# Editing a minibinder against a YbjQ family protein

Target, a YbjQ family protein from Desulfovibrionaceae: MFFLLGGNSEKKARKAEKKQRRKSGELTERAREIFMAGRFPVVTTHEVEGRRIAKVLGLVCCRGFDSEETFFGMACRAMNKGAQAIVGYNENVAFHPDGSKYFSCYGTAVMFEYDPNERDALPLMLQHRFRSMQDDGQGDEDVF

Starting binder, 64 residues: SLYDILANMPPEQFKKFYDMVHDEYMERKRKSGGSKKAKEAYRRLLRAMYKIAEMYPGIELKRD

This is the structural model for those sequences.
Amino acid sequence: MFFLLGGNSEKKARKAEKKQRRKSGELTERAREIFMAGRFPVVTTHEVEGRRIAKVLGLVCCRGFDSEETFFGMACRAMNKGAQAIVGYNENVAFHPDGSKYFSCYGTAVMFEYDPNERDALPLMLQHRFRSMQDDGQGDEDVF
Amino acid sequence: SLYDILANMPPEQFKKFYDMVHDEYMERKRKSGGSKKAKEAYRRLLRAMYKIAEMYPGIELKRD
């Protein structure tokens, strides 16, 4: 009797997990598109030429076994915080005793001062989420 | 989360984004046949941003 009650809850949990995985994948793909278009600076210096930093959002870090996935993981996390760039970028490679590599990518996520003359005056991921509300009538129901 | 983005936005960017959301909400409210879910989502976002704006002295935000 009580194991039958768990069936509907488990099915709802699986549907919610699948929906969240799809949304996460869409955001990751959008972050990759933004970076590959050259619209999200990642620099080793403490500043981005031609832009003034208005807000330091803090450290973003990603670790993994694939350098490209680790890098884009860091960038995606920064964009999901509203970042417009990463400054102070650095990376480390560590070796496991078996010879495999372990990558760490990190930097400081920032937002720029508003400049209406800039093509990318507002955070691009924020605009993506806003436009997604416009296109399908579905908002981010878990905003807050 | 979106709250974290909004709470950390510099004031000028925040106001610009608020105006964009507000204009979209008012347009959808005026039109017939629009999605009720979309209108509610924009309204919830505007109310959340208005509460966050209480932390920014001198920002004037549109209501209604």

The target site combines a helical face (L126, F130, M133, Q134), strand residues (A54, Q84, M111, F112) and loop residues (Y114, L122). The binder meets it with three helices and a loop. All structures and binding effects here are computed predictions, not experimental findings. Each mutant is built on and compared with the running best, and edited residues always belong to the binder.

## 1. Y3A, I5Y, K37S

In helix 1, Y3 touches target F144, and I5 sits against N80, K81, G82 and L126. K37 in helix 3 grazes target G137 and Q138. Under these edits, the predicted interface becomes far weaker. No reliable placement emerges; tyrosine may be too bulky at position 5, though that edit is not isolated.

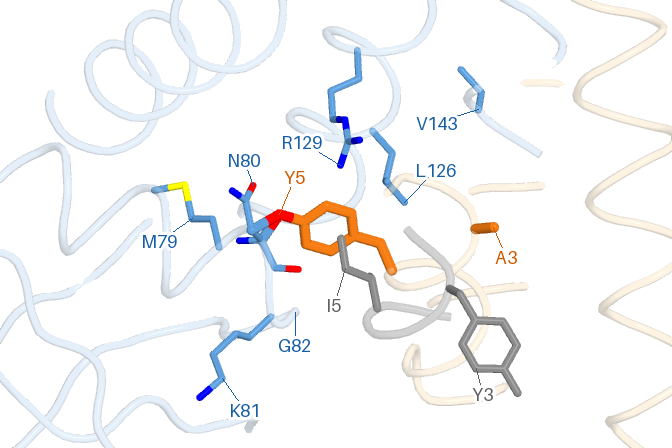
I5Y and Y3A (old side chains gray, new orange) near target K81, L126 and V143 (blue). Only one of the repeated predictions is pictured each time, with dashes for its possible hydrogen bonds; only those that persist from model to model count as bonds in the text.

## 2. A41H

A41 in helix 3 lightly brushes target M133. Upon A41H, the complex is predicted to form less readily. Its geometry is uncertain, but an imidazole ring probably needs more room than this spot offers.

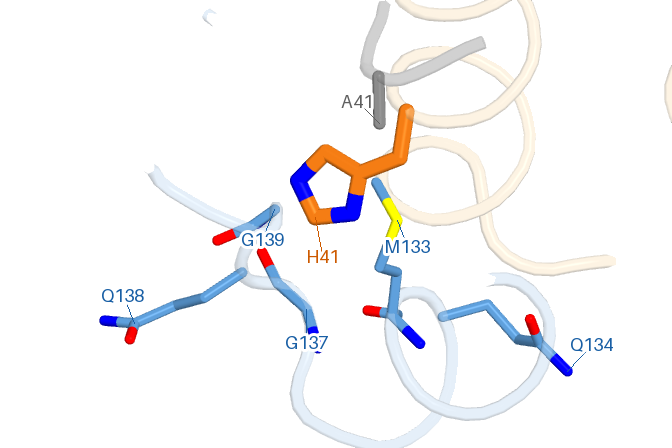
A41H with target M133, Q134 and G137.

## 3. K16M, M20V

In helix 2, K16 lies against target Y114 and M20 against target F130. The pair reduces predicted affinity. The binder has no dependable pose; shorter, branched valine might reach F130 poorly, but either edit could be responsible.

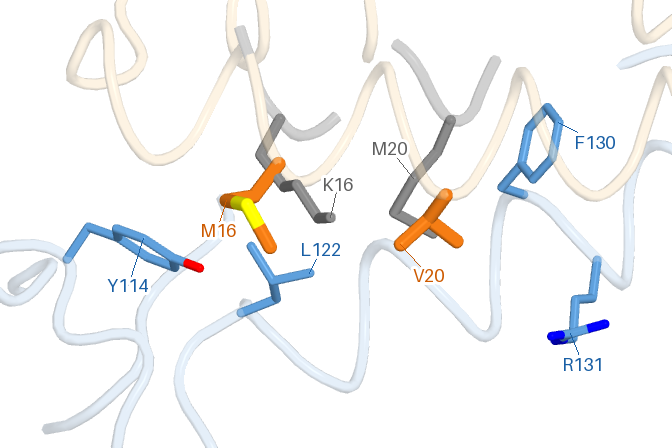
K16M and M20V with target Y114, L122 and F130.

## 4. M9A, E24D, A38L

Loop residue M9 contacts target M111 and L126. E24 in helix 2 touches target F130 and hydrogen-bonds to Q134, while A38 in helix 3 skims target M133 and G137. Under these edits, the modelled interface becomes much weaker. New contacts cannot be assigned, though shortening two interface side chains plausibly costs packing.

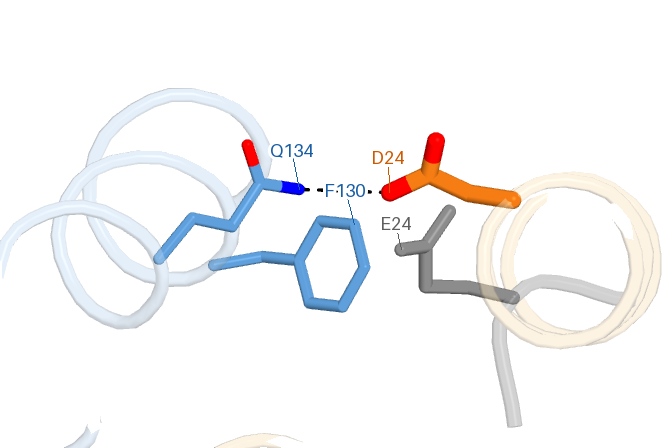
E24D with target F130 and Q134.

## 5. Q13E, E24I

Q13 in helix 2 hydrogen-bonds to target Q84 and the F112 backbone, and touches Y114 and L122. E24 meets target F130 and Q134. Upon both edits, the complex is expected to form far less readily. The pose is unresolved. Glutamate lacks glutamine's donor group and isoleucine's side chain cannot hydrogen-bond, so both polar links may suffer.

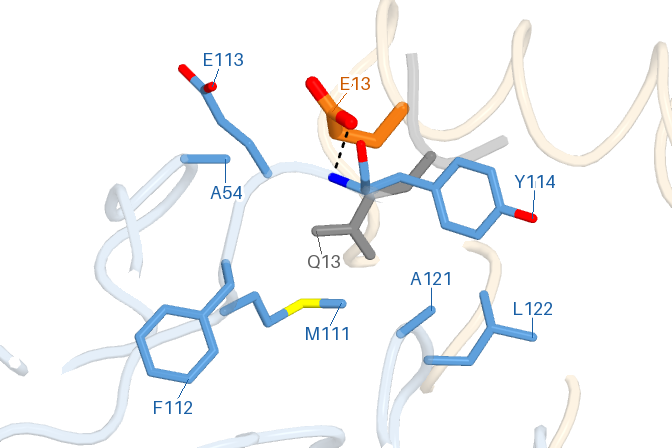
Q13E with target F112, Y114 and L122.

## 6. Y3D

Y3 rests on F144, the target's last residue. Y3D enhances predicted affinity and becomes the running best. D3 makes no lasting target contact, and binder L2 loses target V143. Holding the target's tail seems dispensable, but the contacts do not explain the gain.

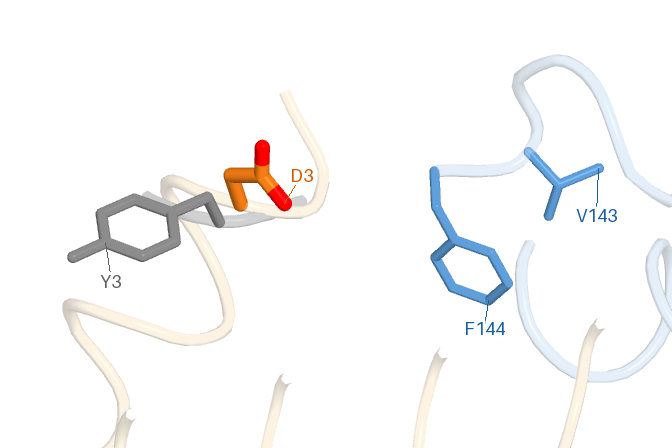
Y3D with target V143 and F144.

## 7. L2R

L2 in helix 1 leans on target R129. Under L2R, the computed interface becomes far weaker. No clear binding mode remains. Placing one arginine beside another may cause repulsion, besides giving up leucine's hydrophobic packing.

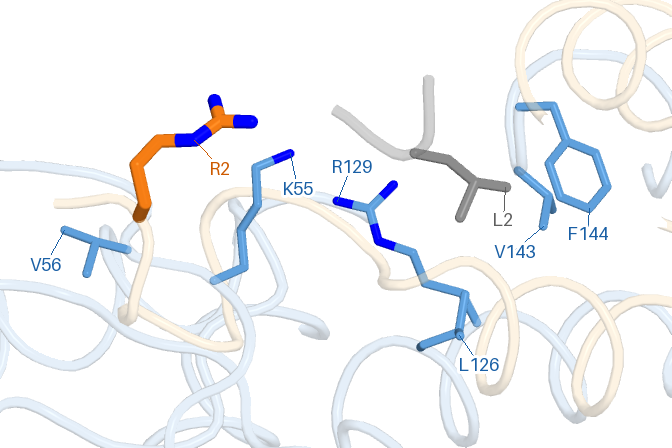
L2R overlaid on the earlier pose, near target L126 and R129.

## 8. N8S, Y42L

N8 in helix 1 makes a backbone hydrogen bond to target K55 and touches L57. Y42 in helix 3 contacts target F130, M133 and Q134, hydrogen-bonding to the Q134 backbone. Upon these edits, the modelled complex forms more readily, and both carry forward.

S8 only grazes the target, while L42 keeps F130 and M133. Binder A38 gains contact with target Q134, and E24 loses its hydrogen bond there. Hydrophobic packing at position 42 may matter more than the hydroxyl, though neither edit can take sole credit.

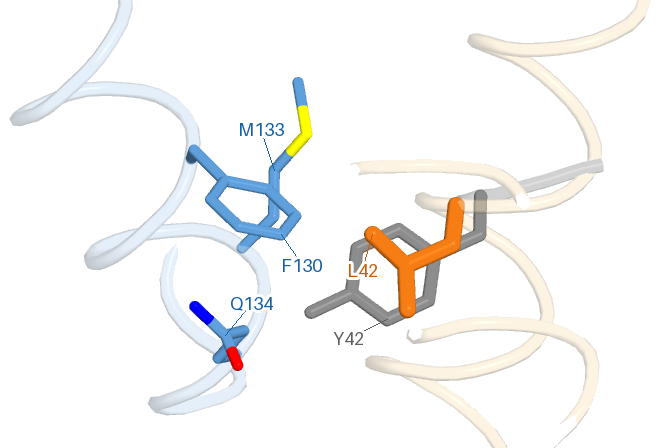
Y42L with target F130, M133 and Q134.

## 9. K16E, V21L, K37E

K16 now touches target Y114 and L122, V21 in helix 2 meets target F130, and K37 brushes target D136. The combination sharply reduces predicted affinity. Without a trustworthy pose, the suspects are leucine crowding F130 and two charge reversals near acidic target loops.

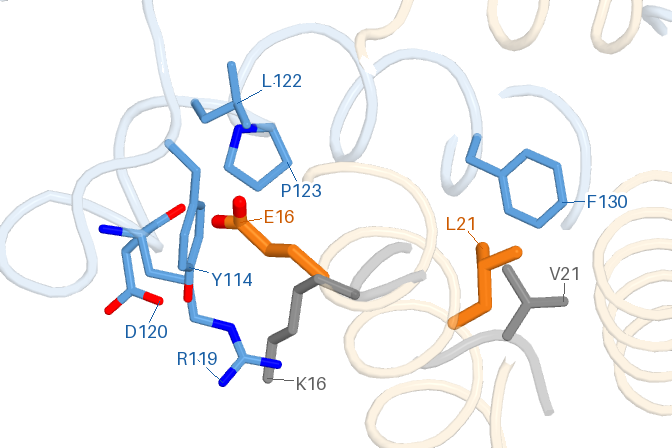
K16E and V21L with target Y114, D120, L122 and F130.

## 10. F17N, A38K

F17 in helix 2 spans target L122, L126 and F130, and A38 touches target Q134. Under these edits, the predicted interface becomes much weaker. The binder cannot be placed reliably. Polar asparagine probably covers that hydrophobic patch poorly, and the longer lysine may also interfere.

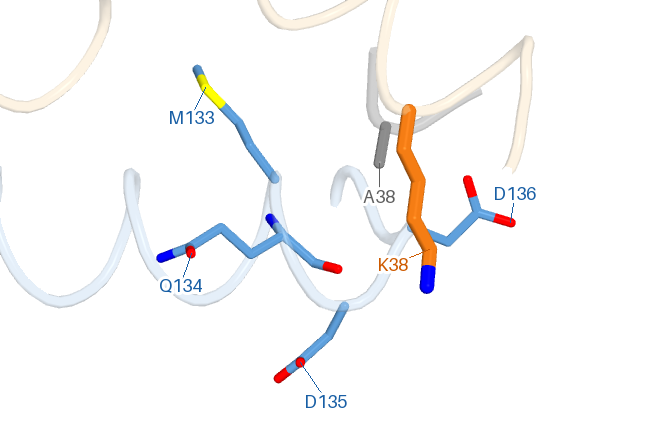
A38K overlaid on the earlier pose, near target M133, Q134 and D136.

## 11. P10N, R28M, K37E

Loop residue P10 sits against target A54 and M111. R28 in helix 2 hydrogen-bonds to the target's Q134 backbone, and K37 skims target D136. Upon these edits, the complex is predicted to form far less readily. No convincing arrangement appears. Losing proline's rigidity or arginine's hydrogen bond could matter, as could the added negative charge.

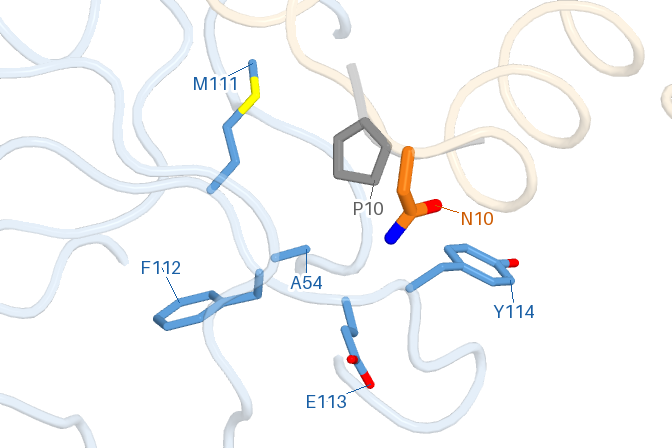
P10N overlaid on the earlier pose, near target A54 and M111.

## 12. K16D, V21L

K16 lies along target Y114 and L122, and V21 against target F130. The pair greatly reduces expected affinity. Contacts are uncertain, but the result echoes mutant 9 without changing K37. An acid at position 16, leucine at 21, or both seem poorly tolerated.

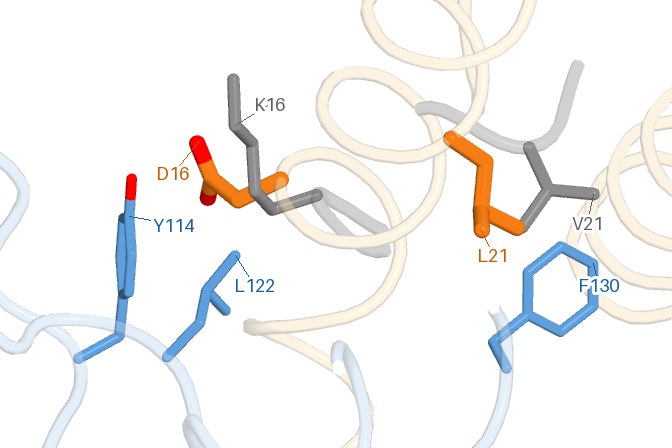
K16D and V21L with target Y114, L122 and F130.

## 13. I5E, E12S

I5 contacts target K81, G82 and L126, while E12 in helix 2 touches target Y114. Under these edits, the computed interface becomes far weaker. The docking is unsettled. Glutamate may be costly to bury against L126 despite nearby K81, and serine may fall short of Y114.

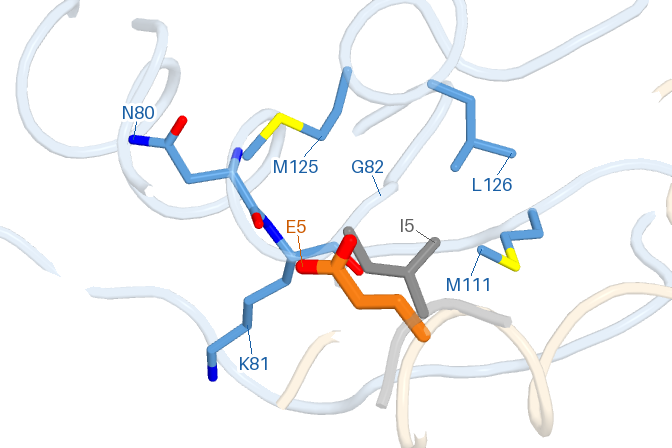
I5E overlaid on the earlier pose, near target K81, G82 and L126.

## 14. L2M, Q13R, L45K

L2 grazes target L126 and R129, Q13 hydrogen-bonds to target Q84 and F112, and L45 in helix 3 meets target M133. Upon these edits, the modelled complex forms much less readily. It lacks a dependable structure. Arginine may overfill glutamine's niche, and lysine likely suits M133 less than leucine does.

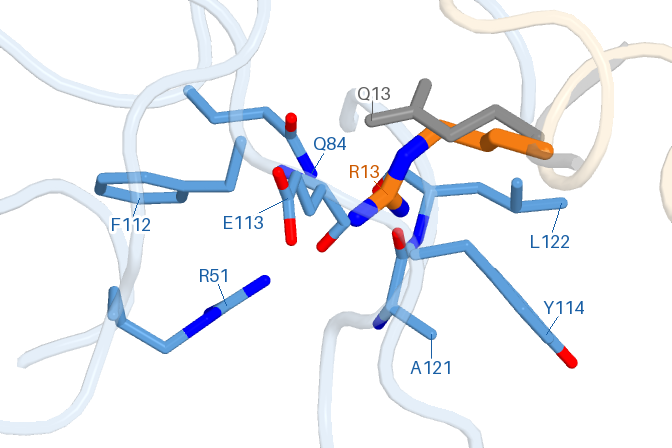
Q13R overlaid on the earlier pose, near target Q84, F112 and Y114.

## 15. L2D, E12W

L2 lightly touches target L126 and R129, and E12 rests on target Y114. These substitutions strongly reduce predicted affinity. No firm pose shows why. Given mutant 7, position 2 may prefer a hydrophobic residue to either charge, although tryptophan's bulk could also be responsible.

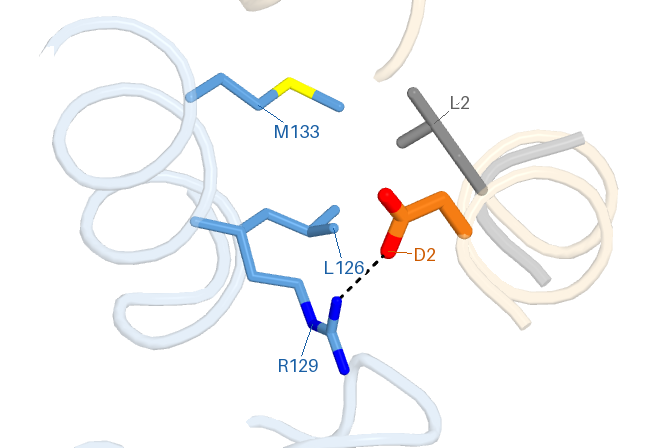
L2D with target L126, R129 and M133.

## 16. I5Y, F17V

I5 and F17 share target L126, with F17 also covering L122 and F130. Under these edits, the interface is expected to become far weaker. Placement is again doubtful. Enlarging one side chain while shrinking the other probably spoils the fit around L126.

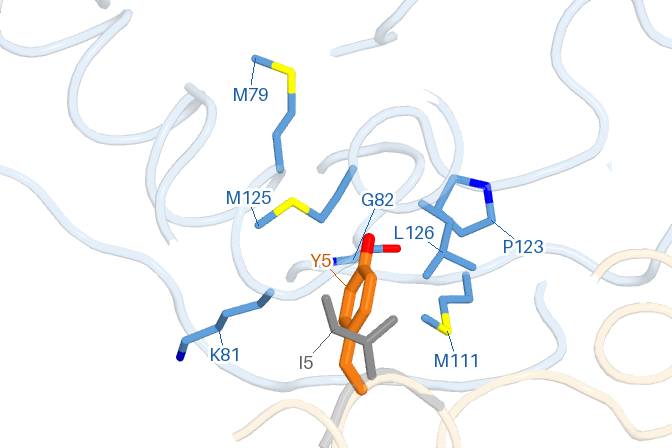
I5Y overlaid on the earlier pose, near target K81, M125 and L126.

## 17. P10A, K16R

P10 contacts target A54 and M111, and K16 contacts target Y114 and L122. Upon these edits, the predicted complex forms far less readily.

A10 has no steady partner, whereas R16 keeps lysine's contacts and hydrogen-bonds to the target's P116 backbone. Binder Q13 trades its bonds to target Q84 and F112 for one to the A121 backbone. Binder L2 and K37 pick up target V143 and G137, respectively, while A38 loses Q134. The new contacts apparently cannot offset a loosened hold on the strands.

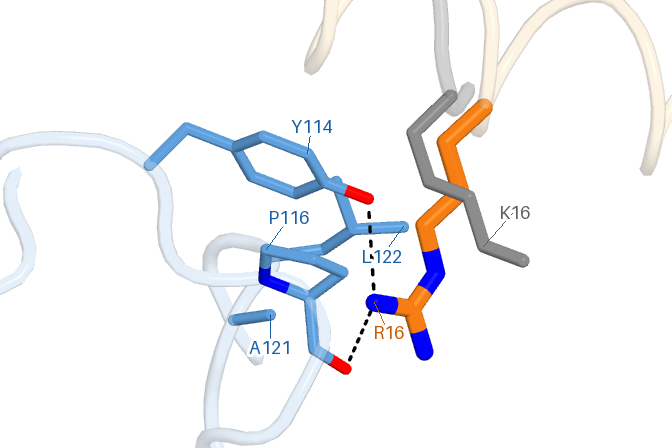
K16R with target Y114, P116 and L122.

## 18. D3Y, Y18F, L42F

Neither D3 nor Y18 in helix 2 has a steady target contact, while L42 touches target F130 and M133. The combination enhances predicted affinity and becomes the running best.

Y3 and F18 likewise make no lasting contact. F42 reaches target F130, M133 and Q134, as binder A38 lets go of Q134. The ring may fill this surface better, but the other edits could contribute indirectly.

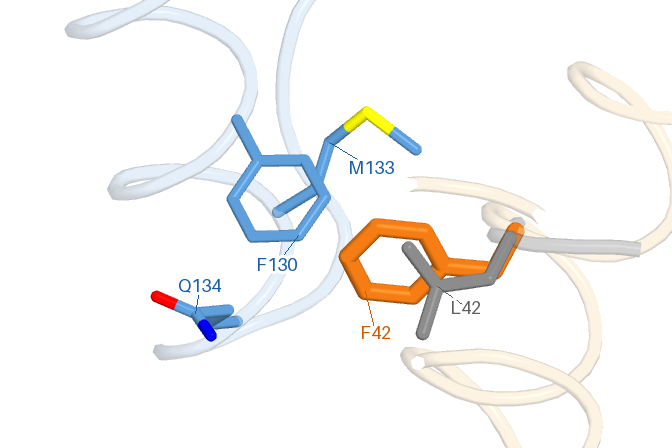
L42F with target F130, M133 and Q134.

## What this target wants

Mutant 18 is the overall best, with a confidently modelled interface and far better predicted binding than the start. Position 3 is tyrosine again, so the net edits are N8S, Y18F and Y42F.

Final binder: SLYDILASMPPEQFKKFFDMVHDEYMERKRKSGGSKKAKEAFRRLLRAMYKIAEMYPGIELKRD

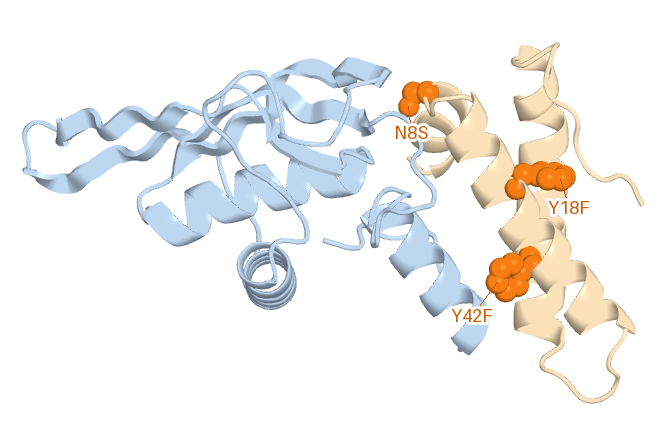
The final complex, with the target pale blue, the binder pale orange and side chains that differ from the start as orange spheres.

The predictions favor hydrophobic cover for the target's helical face: binder I5, M9 and F17 on L126; F17, M20 and V21 around F130; and F42 and L45 on M133. Both leucine and phenylalanine at position 42 appear in improved designs, so tyrosine's hydroxyl looks optional.

They also favor keeping binder P10 against target A54 and M111, the neutral amide of Q13 bonded to target Q84 and the F112 backbone, and the long chain of K16 along target Y114. Binder E24 and R28 supply hydrogen bonds to target Q134.

Single edits argue against arginine at binder position 2 and histidine at 41. Combined edits argue more tentatively against charge at 5, 13 or 45, acids at 16, larger side chains at 5, 21 or 38, smaller ones at 17, and replacing P10.